# Tuning an antibody against small nuclear ribonucleoprotein G

The target is small nuclear ribonucleoprotein G, one of the Sm proteins of the spliceosome. The site spans several strands, nearby loop and helix residues, and the N-terminal tail.

Target sequence: MSKAHPPELKKFMDKKLSLKLNGTRRVQGILRGFDPFTNLVIDECVEMVTSGQQNNIGTVVIRGNSIIMLETLERV

Starting antibody Fv: VH: EVQLVQSGAEVKKPGSSVKVSCKASGYRFTISSMHWVRQAPGQGLEWIGEIYVFDGITKYNQKFKDRATLTVDKSTSTAYMELSSLRSEDTAVYYCARVRIGYEIWGFDVWGQGTLVTVSS VL: DIQMTQSPSSVSASVGDRVTITCKASQSVGDLLAWYQQKPGKSPKLLIYKASNLHSGVPSRFSDSGSGTDFTLTISSLQPEDFATYFCQQYYDSSTTFGGGTKVEIK

Folding the sequences together gives this model.
């Protein structure tokens, strides 16, 4: 089975990320951890809904297979 | 202090079930997974399965998938392993062990004390 | 499943000896390999994670070399508290597996 790309995620530790998820959802927050299967711990997580509303959802775990796109909002 | 405290030893008859608990303390239970491993007397370590606490999704060793059930109770920070249709070869010490999502360790850095399950007629 | 083959199954050694234990994976596991120490009646203890990193509190006499399929745990100068059984583990695959163990005994 193909592994996630842990070296790529390592350089994003403690950086603010923007994640595009399944179902046109987008969240932003600080990467605090990951595992080899790309499950991510995101701190200070804010969910951006299509209405323009932003919801603070705190510390969450994001499944790797729900991530469509990941980008840093900070220089790595 | 990070701890995993397991329920006490059990003596079971063949064909019955056992449910072992593992209470976690001292860390953020929901950003971890819990693994279960058993060790028959004089034998090596055998992985049973894993449960991710945040969403309850499980992965099982194929050998156990039809008999093992892993669950968690977030409100009590407790993980459970149930093994059904017990046989004498299921006599073993059953361990819980955690993996944190983060810090690159990903090995089993904290283990419970073990629960002896004896299956005899 | 990825099979982990450990050798030797046991080793007889004296305090001060250099002890080596090997672990071979049936396919590459990169550096996602851990080593555990287990004393009789006790839970396993994590010694080394990600092939080369000592877990907190583990003495520097423990080390690992290798990557991919071939890994070696070395105890550079065996101490009385090191008589135990040692297990390798791959966690490259979500169906993690352990080696069969190596018992290190007093000669």
């Amino acid at each position: 089975m193909s592994k996630a790309h842990p070296p790529e995620l390592k350089k994003f530790m403690d950086k603010k990320l923007s994640l595009k998820l399944n179902g046109t959802r987008r969240v932003q927050g600080i990467l605090r951890g990951f595992d080899p299967f790309t499950n991510l711990v995101i701190d200070e997580c804010v969910e951006m809904v299509t209405s323009g509303q932003q919801n603070n959802i705190g510390t969450v775990v994001i499944r790797g297979n729900s991530i469509i796109m990941l980008e840093t909002l900070e220089r790595v | 202090e990070v701890q995993l405290v397991q329920s006490g030893a059990e003596v079971k008859k063949p064909g019955s079930s056992v449910k072992v608990s593992c209470k976690a303390s001292g860390y953020r239970f929901t950003i971890s997974s819990m693994h279960w491993v058993r060790q028959a007397p004089g034998q090596g370590l055998e992985w049973i399965g894993e449960i991710y606490v945040f969403d309850g999704i499980t992965k099982y060793n194929q050998k156990f998938k039809d008999r093992a059930t892993l669950t968690v109770d977030k409100s009590t920070s407790t993980a459970y392993m149930e093994l059904s249709s017990l046989r004498s070869e299921d006599t073993a010490v059953y361990y819980c062990a955690r993996v944190r999502i983060g810090y690159e360790i990903w090995g089993f850095d904290v283990w419970g004390q073990g629960t002896l399950v004896t299956v005899s007629s | 499943d990825i099979q982990m083959t450990q050798s030797p199954s046991s080793v007889s050694a004296s305090v001060g000896d250099r002890v080596t234990i090997t672990c071979k994976a049936s396919q590459s596991v990169g550096d996602l390999l851990a080593w555990y120490q287990q004393k009789p009646g006790k839970s396993p203890k994590l010694l080394i994670y990600k092939a080369s990193n000592l877990h907190s509190g583990v003495p520097s006499r423990f080390s690992d070399s290798g990557s991919g399929t071939d890994f070696t745990l070395t105890i550079s100068s065996l101490q009385p508290e090191d008589f135990a059984t040692y297990f390798c583990q791959q966690y490259y695959d979500s169906s993690t597996t352990f080696g069969g163990g190596t018992k290190v005994e007093i000669k």

Antibody residues are marked heavy or light and numbered sequentially along each chain; unmarked residues belong to the target. Every structure and binding effect here is computed, not measured. Each round alters the parent sequence, the best design so far.

## Round 1: heavy F54Y, light S94T

Heavy F54 in CDR-H2 rests against V61 and R63, and light S94 in CDR-L3 touches F37. True or false: these changes strengthen predicted binding.

Result: False; predicted binding gets weaker, and the parent sequence stays. The variant cannot be placed reliably, so contacts offer no explanation.

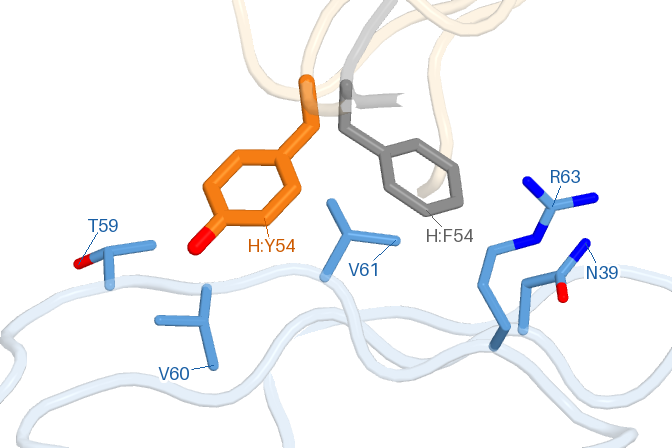
Heavy F54Y near V61 and R63, with the old side chain gray, the new one orange and target residues blue. Dashes in these pictures mark polar contacts in a single prediction; the text counts only contacts that most of the models share.

## Round 2: heavy I31V, heavy D55E

Heavy I31 in CDR-H1 covers V41 and V61, while heavy D55 in CDR-H2 forms a salt bridge with R63. Is this variant predicted to bind more strongly or more weakly than the parent sequence?

Result: Far more weakly, with no dependable pose. Both changes preserve chemistry but alter length, so reach may matter at either position.

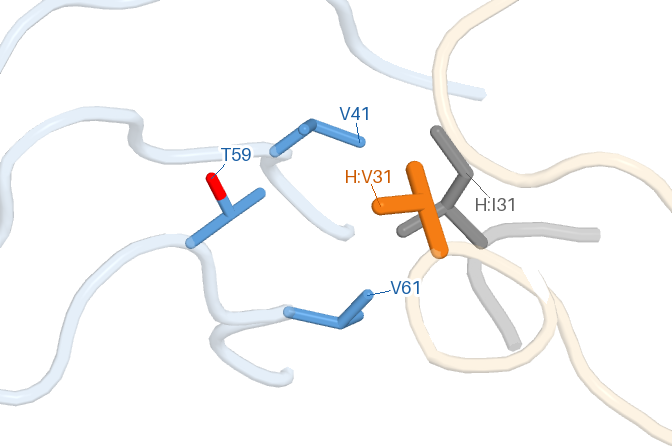
Heavy I31V beside V41, T59 and V61.

## Round 3: heavy R28K, heavy Y52D

Heavy R28 in CDR-H1 touches T59. Heavy Y52 in CDR-H2 hydrogen-bonds to D35 and N39 and leans on R63. Gain, loss or no change in predicted binding?

Result: A large loss. The modelled arrangement is uncertain, but aspartate removes the ring and may bring negative charge too near D35.

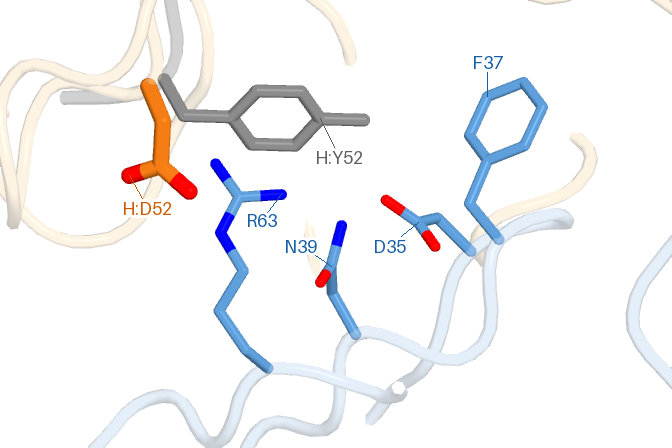
Heavy Y52D overlaid on the parent's pose, near D35, N39 and R63.

## Round 4: heavy Y52R, light Y92D

Heavy Y52 meets D35, N39 and R63, and light Y92 in CDR-L3 lies against K3. True or false: this pair improves modelled binding.

Result: False; modelled binding gets far weaker, and placement is unclear. Replacing heavy Y52 with either charge accompanies a large loss, suggesting that tyrosine suits this spot, though neither change is tested alone.

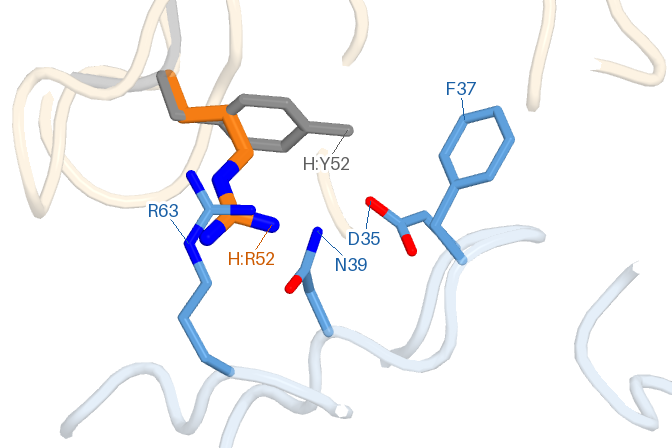
Heavy Y52R overlaid on the parent's pose, near D35, N39 and R63.

## Round 5: heavy R28K, heavy I57E

Heavy R28 touches T59, and heavy I57 in CDR-H2 sits against R63. Is the variant a stronger or weaker predicted binder?

Result: Neither; it is about on par with the parent sequence, which stays. Heavy E57 adds a salt bridge to R63, while heavy K28 lets go of T59. The effects may cancel, or both may be small.

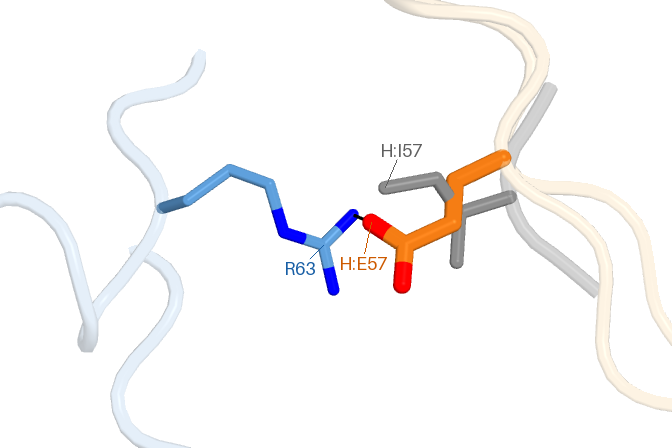
Heavy I57E beside R63.

## Round 6: heavy I101N, heavy G102Y

In CDR-H3, heavy I101 covers V41 and V61, and heavy G102 shares a backbone hydrogen bond with F34. Gain, loss or no change in computed binding?

Result: A large loss, without a trustworthy pose. Polar asparagine is probably a poor partner for the valines, and tyrosine may restrict the loop.

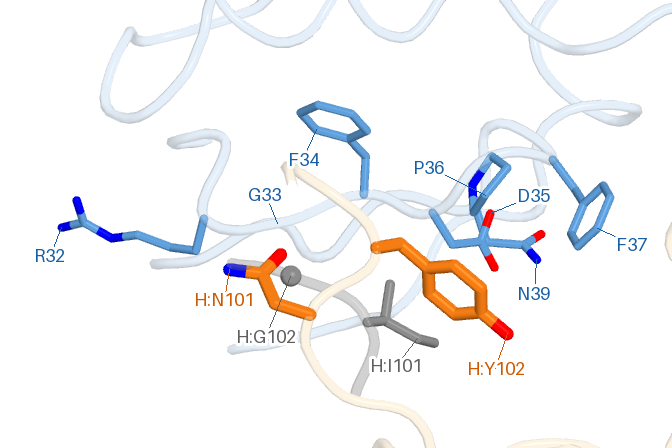
Heavy I101N and G102Y overlaid on the parent's pose, near G33, F34 and D35.

## Round 7: heavy R28K, heavy I31G

Heavy R28 meets T59, and heavy I31 meets V41 and V61. True or false: these changes strengthen predicted binding.

Result: False; predicted binding gets far weaker, and the pose is unresolved. Since round 5 tolerates heavy R28K, the likelier cause is glycine leaving the valines uncovered.

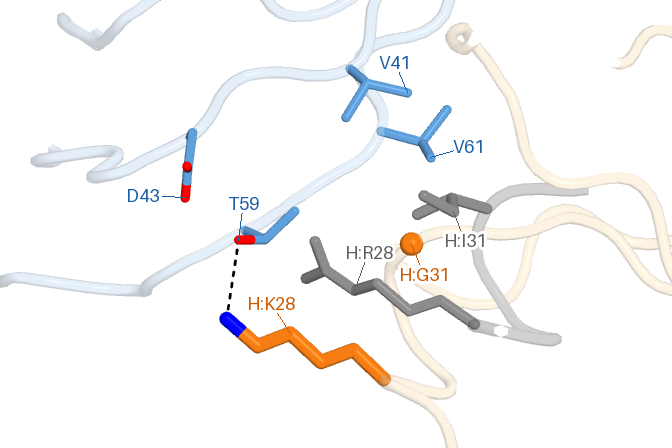
Heavy R28K and I31G near V41, T59 and V61.

## Round 8: heavy F54Q, heavy V99R

Heavy F54 lies against V61 and R63, while heavy V99 in CDR-H3 has no lasting target contact. Is this variant a stronger or weaker predicted binder?

Result: Stronger, and both changes enter the parent sequence. Heavy Q54 touches V60 and V61 and hydrogen-bonds to the V61 backbone. Heavy R99 forms a salt bridge with D35 and rests on F37.

Elsewhere, heavy I101 reaches D35 and N39 and light Y91 meets P36, while heavy Y52 loses its bond to D35 and heavy W106 leaves P6. Either new polar pairing could explain the gain.

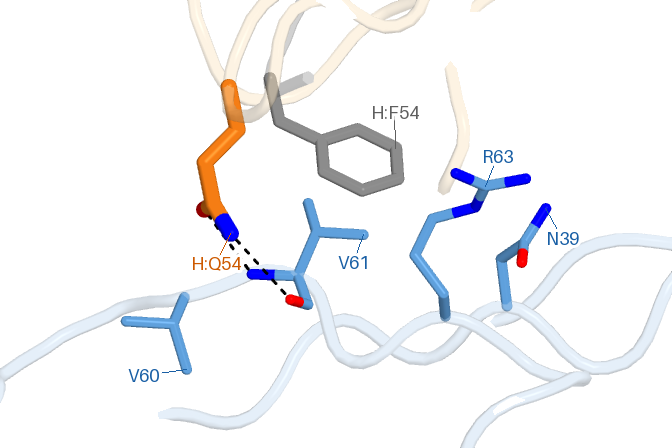
Heavy F54Q beside V60, V61 and R63.

## Round 9: heavy I101H, heavy W106H

Heavy I101 now touches D35, N39, V41 and V61. Heavy W106, also in CDR-H3, lies across F34, D35 and P36 and hydrogen-bonds to the F34 backbone. Gain, loss or no change in predicted binding?

Result: A large loss, with no reliable placement. Histidine is more polar than either residue and smaller than tryptophan, so it probably covers this surface poorly.

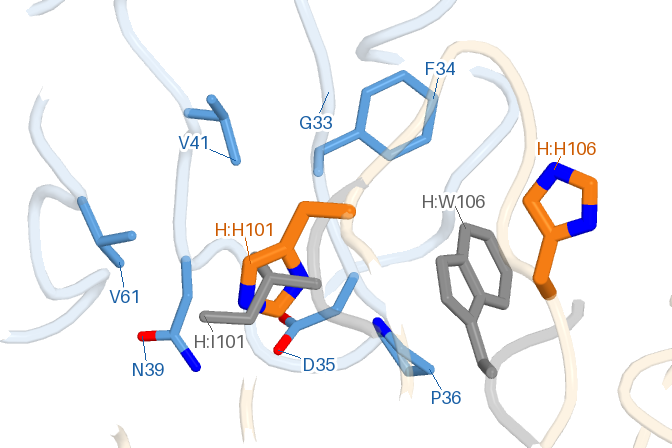
Heavy I101H and W106H near F34, P36, V41 and V61.

## Round 10: heavy Y52L, heavy R99F

Heavy Y52 hydrogen-bonds to N39 and touches R63; heavy R99 pairs with D35 and touches F37. True or false: this pair improves modelled binding.

Result: False; modelled binding gets far weaker. Heavy L52 contacts V61 and R63, and heavy F99 contacts P36 and F37. Heavy W106 regains P6, while light S94 loses F37. Nonpolar contact apparently cannot replace the lost hydrogen bond and salt bridge.

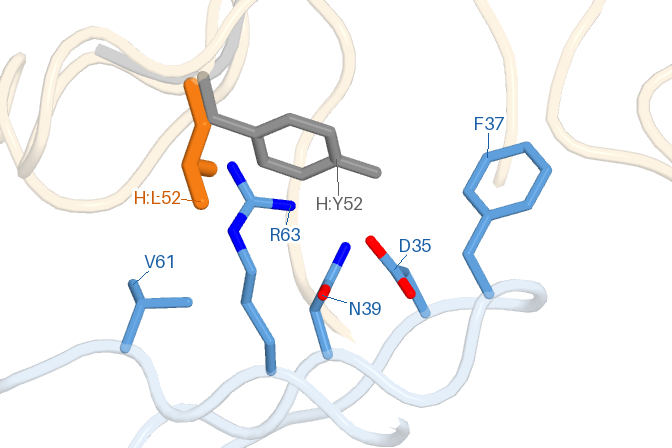
Heavy Y52L near N39, V61 and R63.

## Round 11: heavy I57Y, light Y92L

Heavy I57 rests on R63, and light Y92 now only grazes F37. Is the variant a stronger or weaker predicted binder?

Result: Neither, so the parent sequence stays. Both replacements keep the same contacts. Heavy Y103 gains a backbone hydrogen bond with F34, and light S94 leaves F37. Both changed positions seem fairly tolerant.

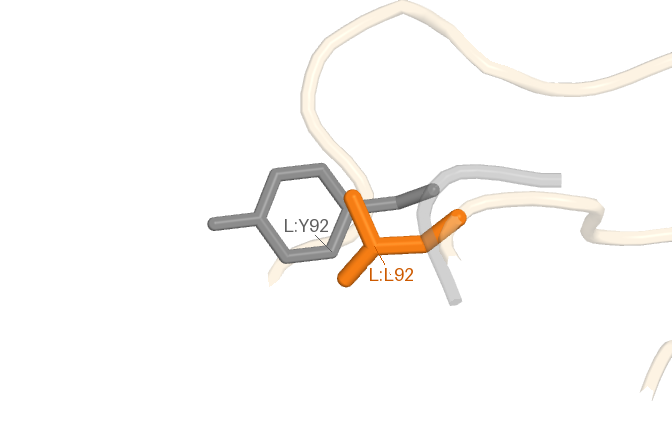
Light Y92L, with no target residue close enough to draw.

## Round 12: heavy R28Q, heavy I31M

Heavy R28 still touches T59, and heavy I31 covers V41 and V61. Gain, loss or no change in computed binding?

Result: Loss. Heavy Q28 makes no lasting contact, heavy M31 reaches V60 as well, and heavy I101 leaves D35. Losing T59 may be costly, or flexible methionine may fit less snugly than isoleucine.

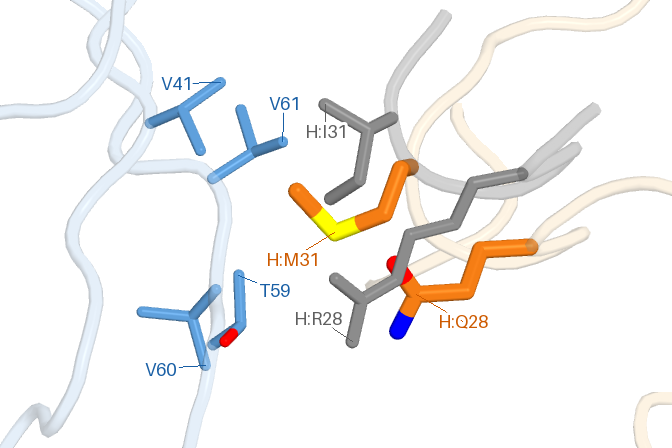
Heavy R28Q and I31M near V41, T59, V60 and V61.

## Round 13: heavy Q54F, heavy G102Y

Heavy Q54 touches V60 and V61 and bonds to the V61 backbone; heavy G102 just brushes G33 and F34. True or false: these changes strengthen predicted binding.

Result: False; predicted binding is essentially unchanged, and neither is kept. Heavy F54 returns to V61 and R63, heavy Y102 contacts R32, G33 and V41, and heavy I101 gains a backbone hydrogen bond with F34.

These contacts may offset the loss of glutamine. Tolerance of tyrosine here also points toward heavy I101N as the problem in round 6, although the parent sequence differs.

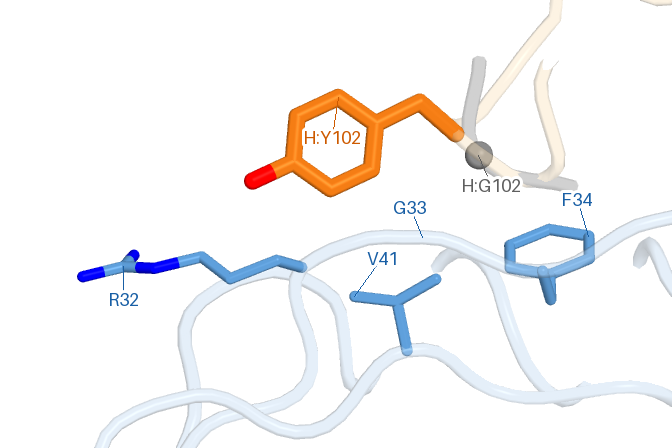
Heavy G102Y beside R32, G33, F34 and V41.

## Round 14: heavy I101L, light H55Q

Heavy I101 contacts D35, N39, V41 and V61, while light H55 in CDR-L2 has no regular target partner. Is this variant a stronger or weaker predicted binder?

Result: Weaker. Heavy L101 keeps only N39 and V61, and light Q55 stays unengaged. The heavy G102 backbone bonds to D35, but heavy Y52 loses its bond to N39 and heavy W106 its hold on F34. Leucine's different branching probably unsettles its neighbors.

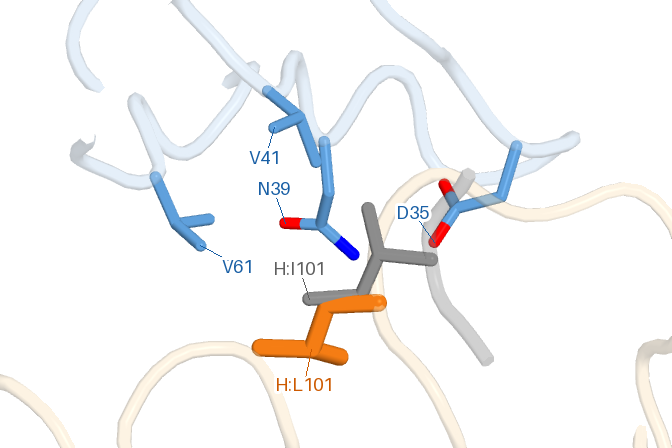
Heavy I101L near D35, N39, V41 and V61.

## Round 15: heavy I57E, heavy G102D

Heavy I57 lies against R63, and heavy G102 skims G33 and F34. Gain, loss or no change in predicted binding?

Result: Gain, and both changes are kept. Heavy E57 forms a salt bridge with R63, and heavy D102 touches V41. Heavy I101 gains a backbone hydrogen bond with F34, and light D93 pairs with K3. Better charge matching and a resettled CDR-H3 may both help; the same R63 bridge brings no net gain in round 5.

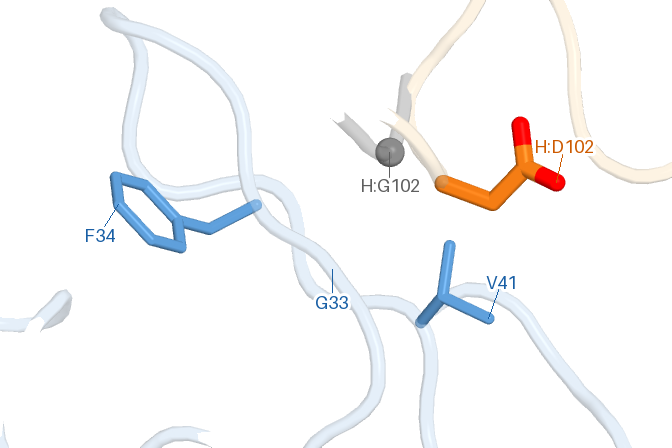
Heavy G102D beside G33, F34 and V41.

## The resulting design

The best design carries heavy F54Q, I57E, V99R and G102D. Its predicted binding is far better than the starting antibody's, with moderate confidence in the modelled interface.

Final sequence: VH: EVQLVQSGAEVKKPGSSVKVSCKASGYRFTISSMHWVRQAPGQGLEWIGEIYVQDGETKYNQKFKDRATLTVDKSTSTAYMELSSLRSEDTAVYYCARRRIDYEIWGFDVWGQGTLVTVSS VL: DIQMTQSPSSVSASVGDRVTITCKASQSVGDLLAWYQQKPGKSPKLLIYKASNLHSGVPSRFSDSGSGTDFTLTISSLQPEDFATYFCQQYYDSSTTFGGGTKVEIK

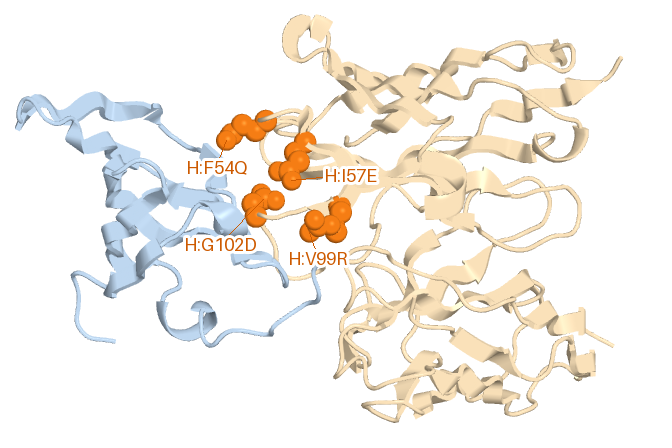
The whole final complex, with the target pale blue, the antibody pale orange and side chains that differ from the start as orange spheres.

## What this target wants from a binder

The predictions favor well-fitted hydrophobic side chains at the center: isoleucine at heavy 31 and 101 for the V41 and V61 patch, and tryptophan at heavy 106 across F34 to P36. Around them, they favor polar partners: heavy Y52 for N39, heavy Q54 for the V61 backbone, heavy R99 for D35, and acidic heavy D55 and E57 for R63. Heavy E104 and light D93 pair with K10 and K3, though neither is varied.

Heavy 57, heavy 102 and light 92 appear to allow more variety, depending on their surroundings. Because changes come in pairs, each positional preference remains an inference. The predictions argue against shrinking or reshaping the central isoleucines, making that core polar, replacing heavy Y52, or trading the polar partners of D35 and N39 for nonpolar contact.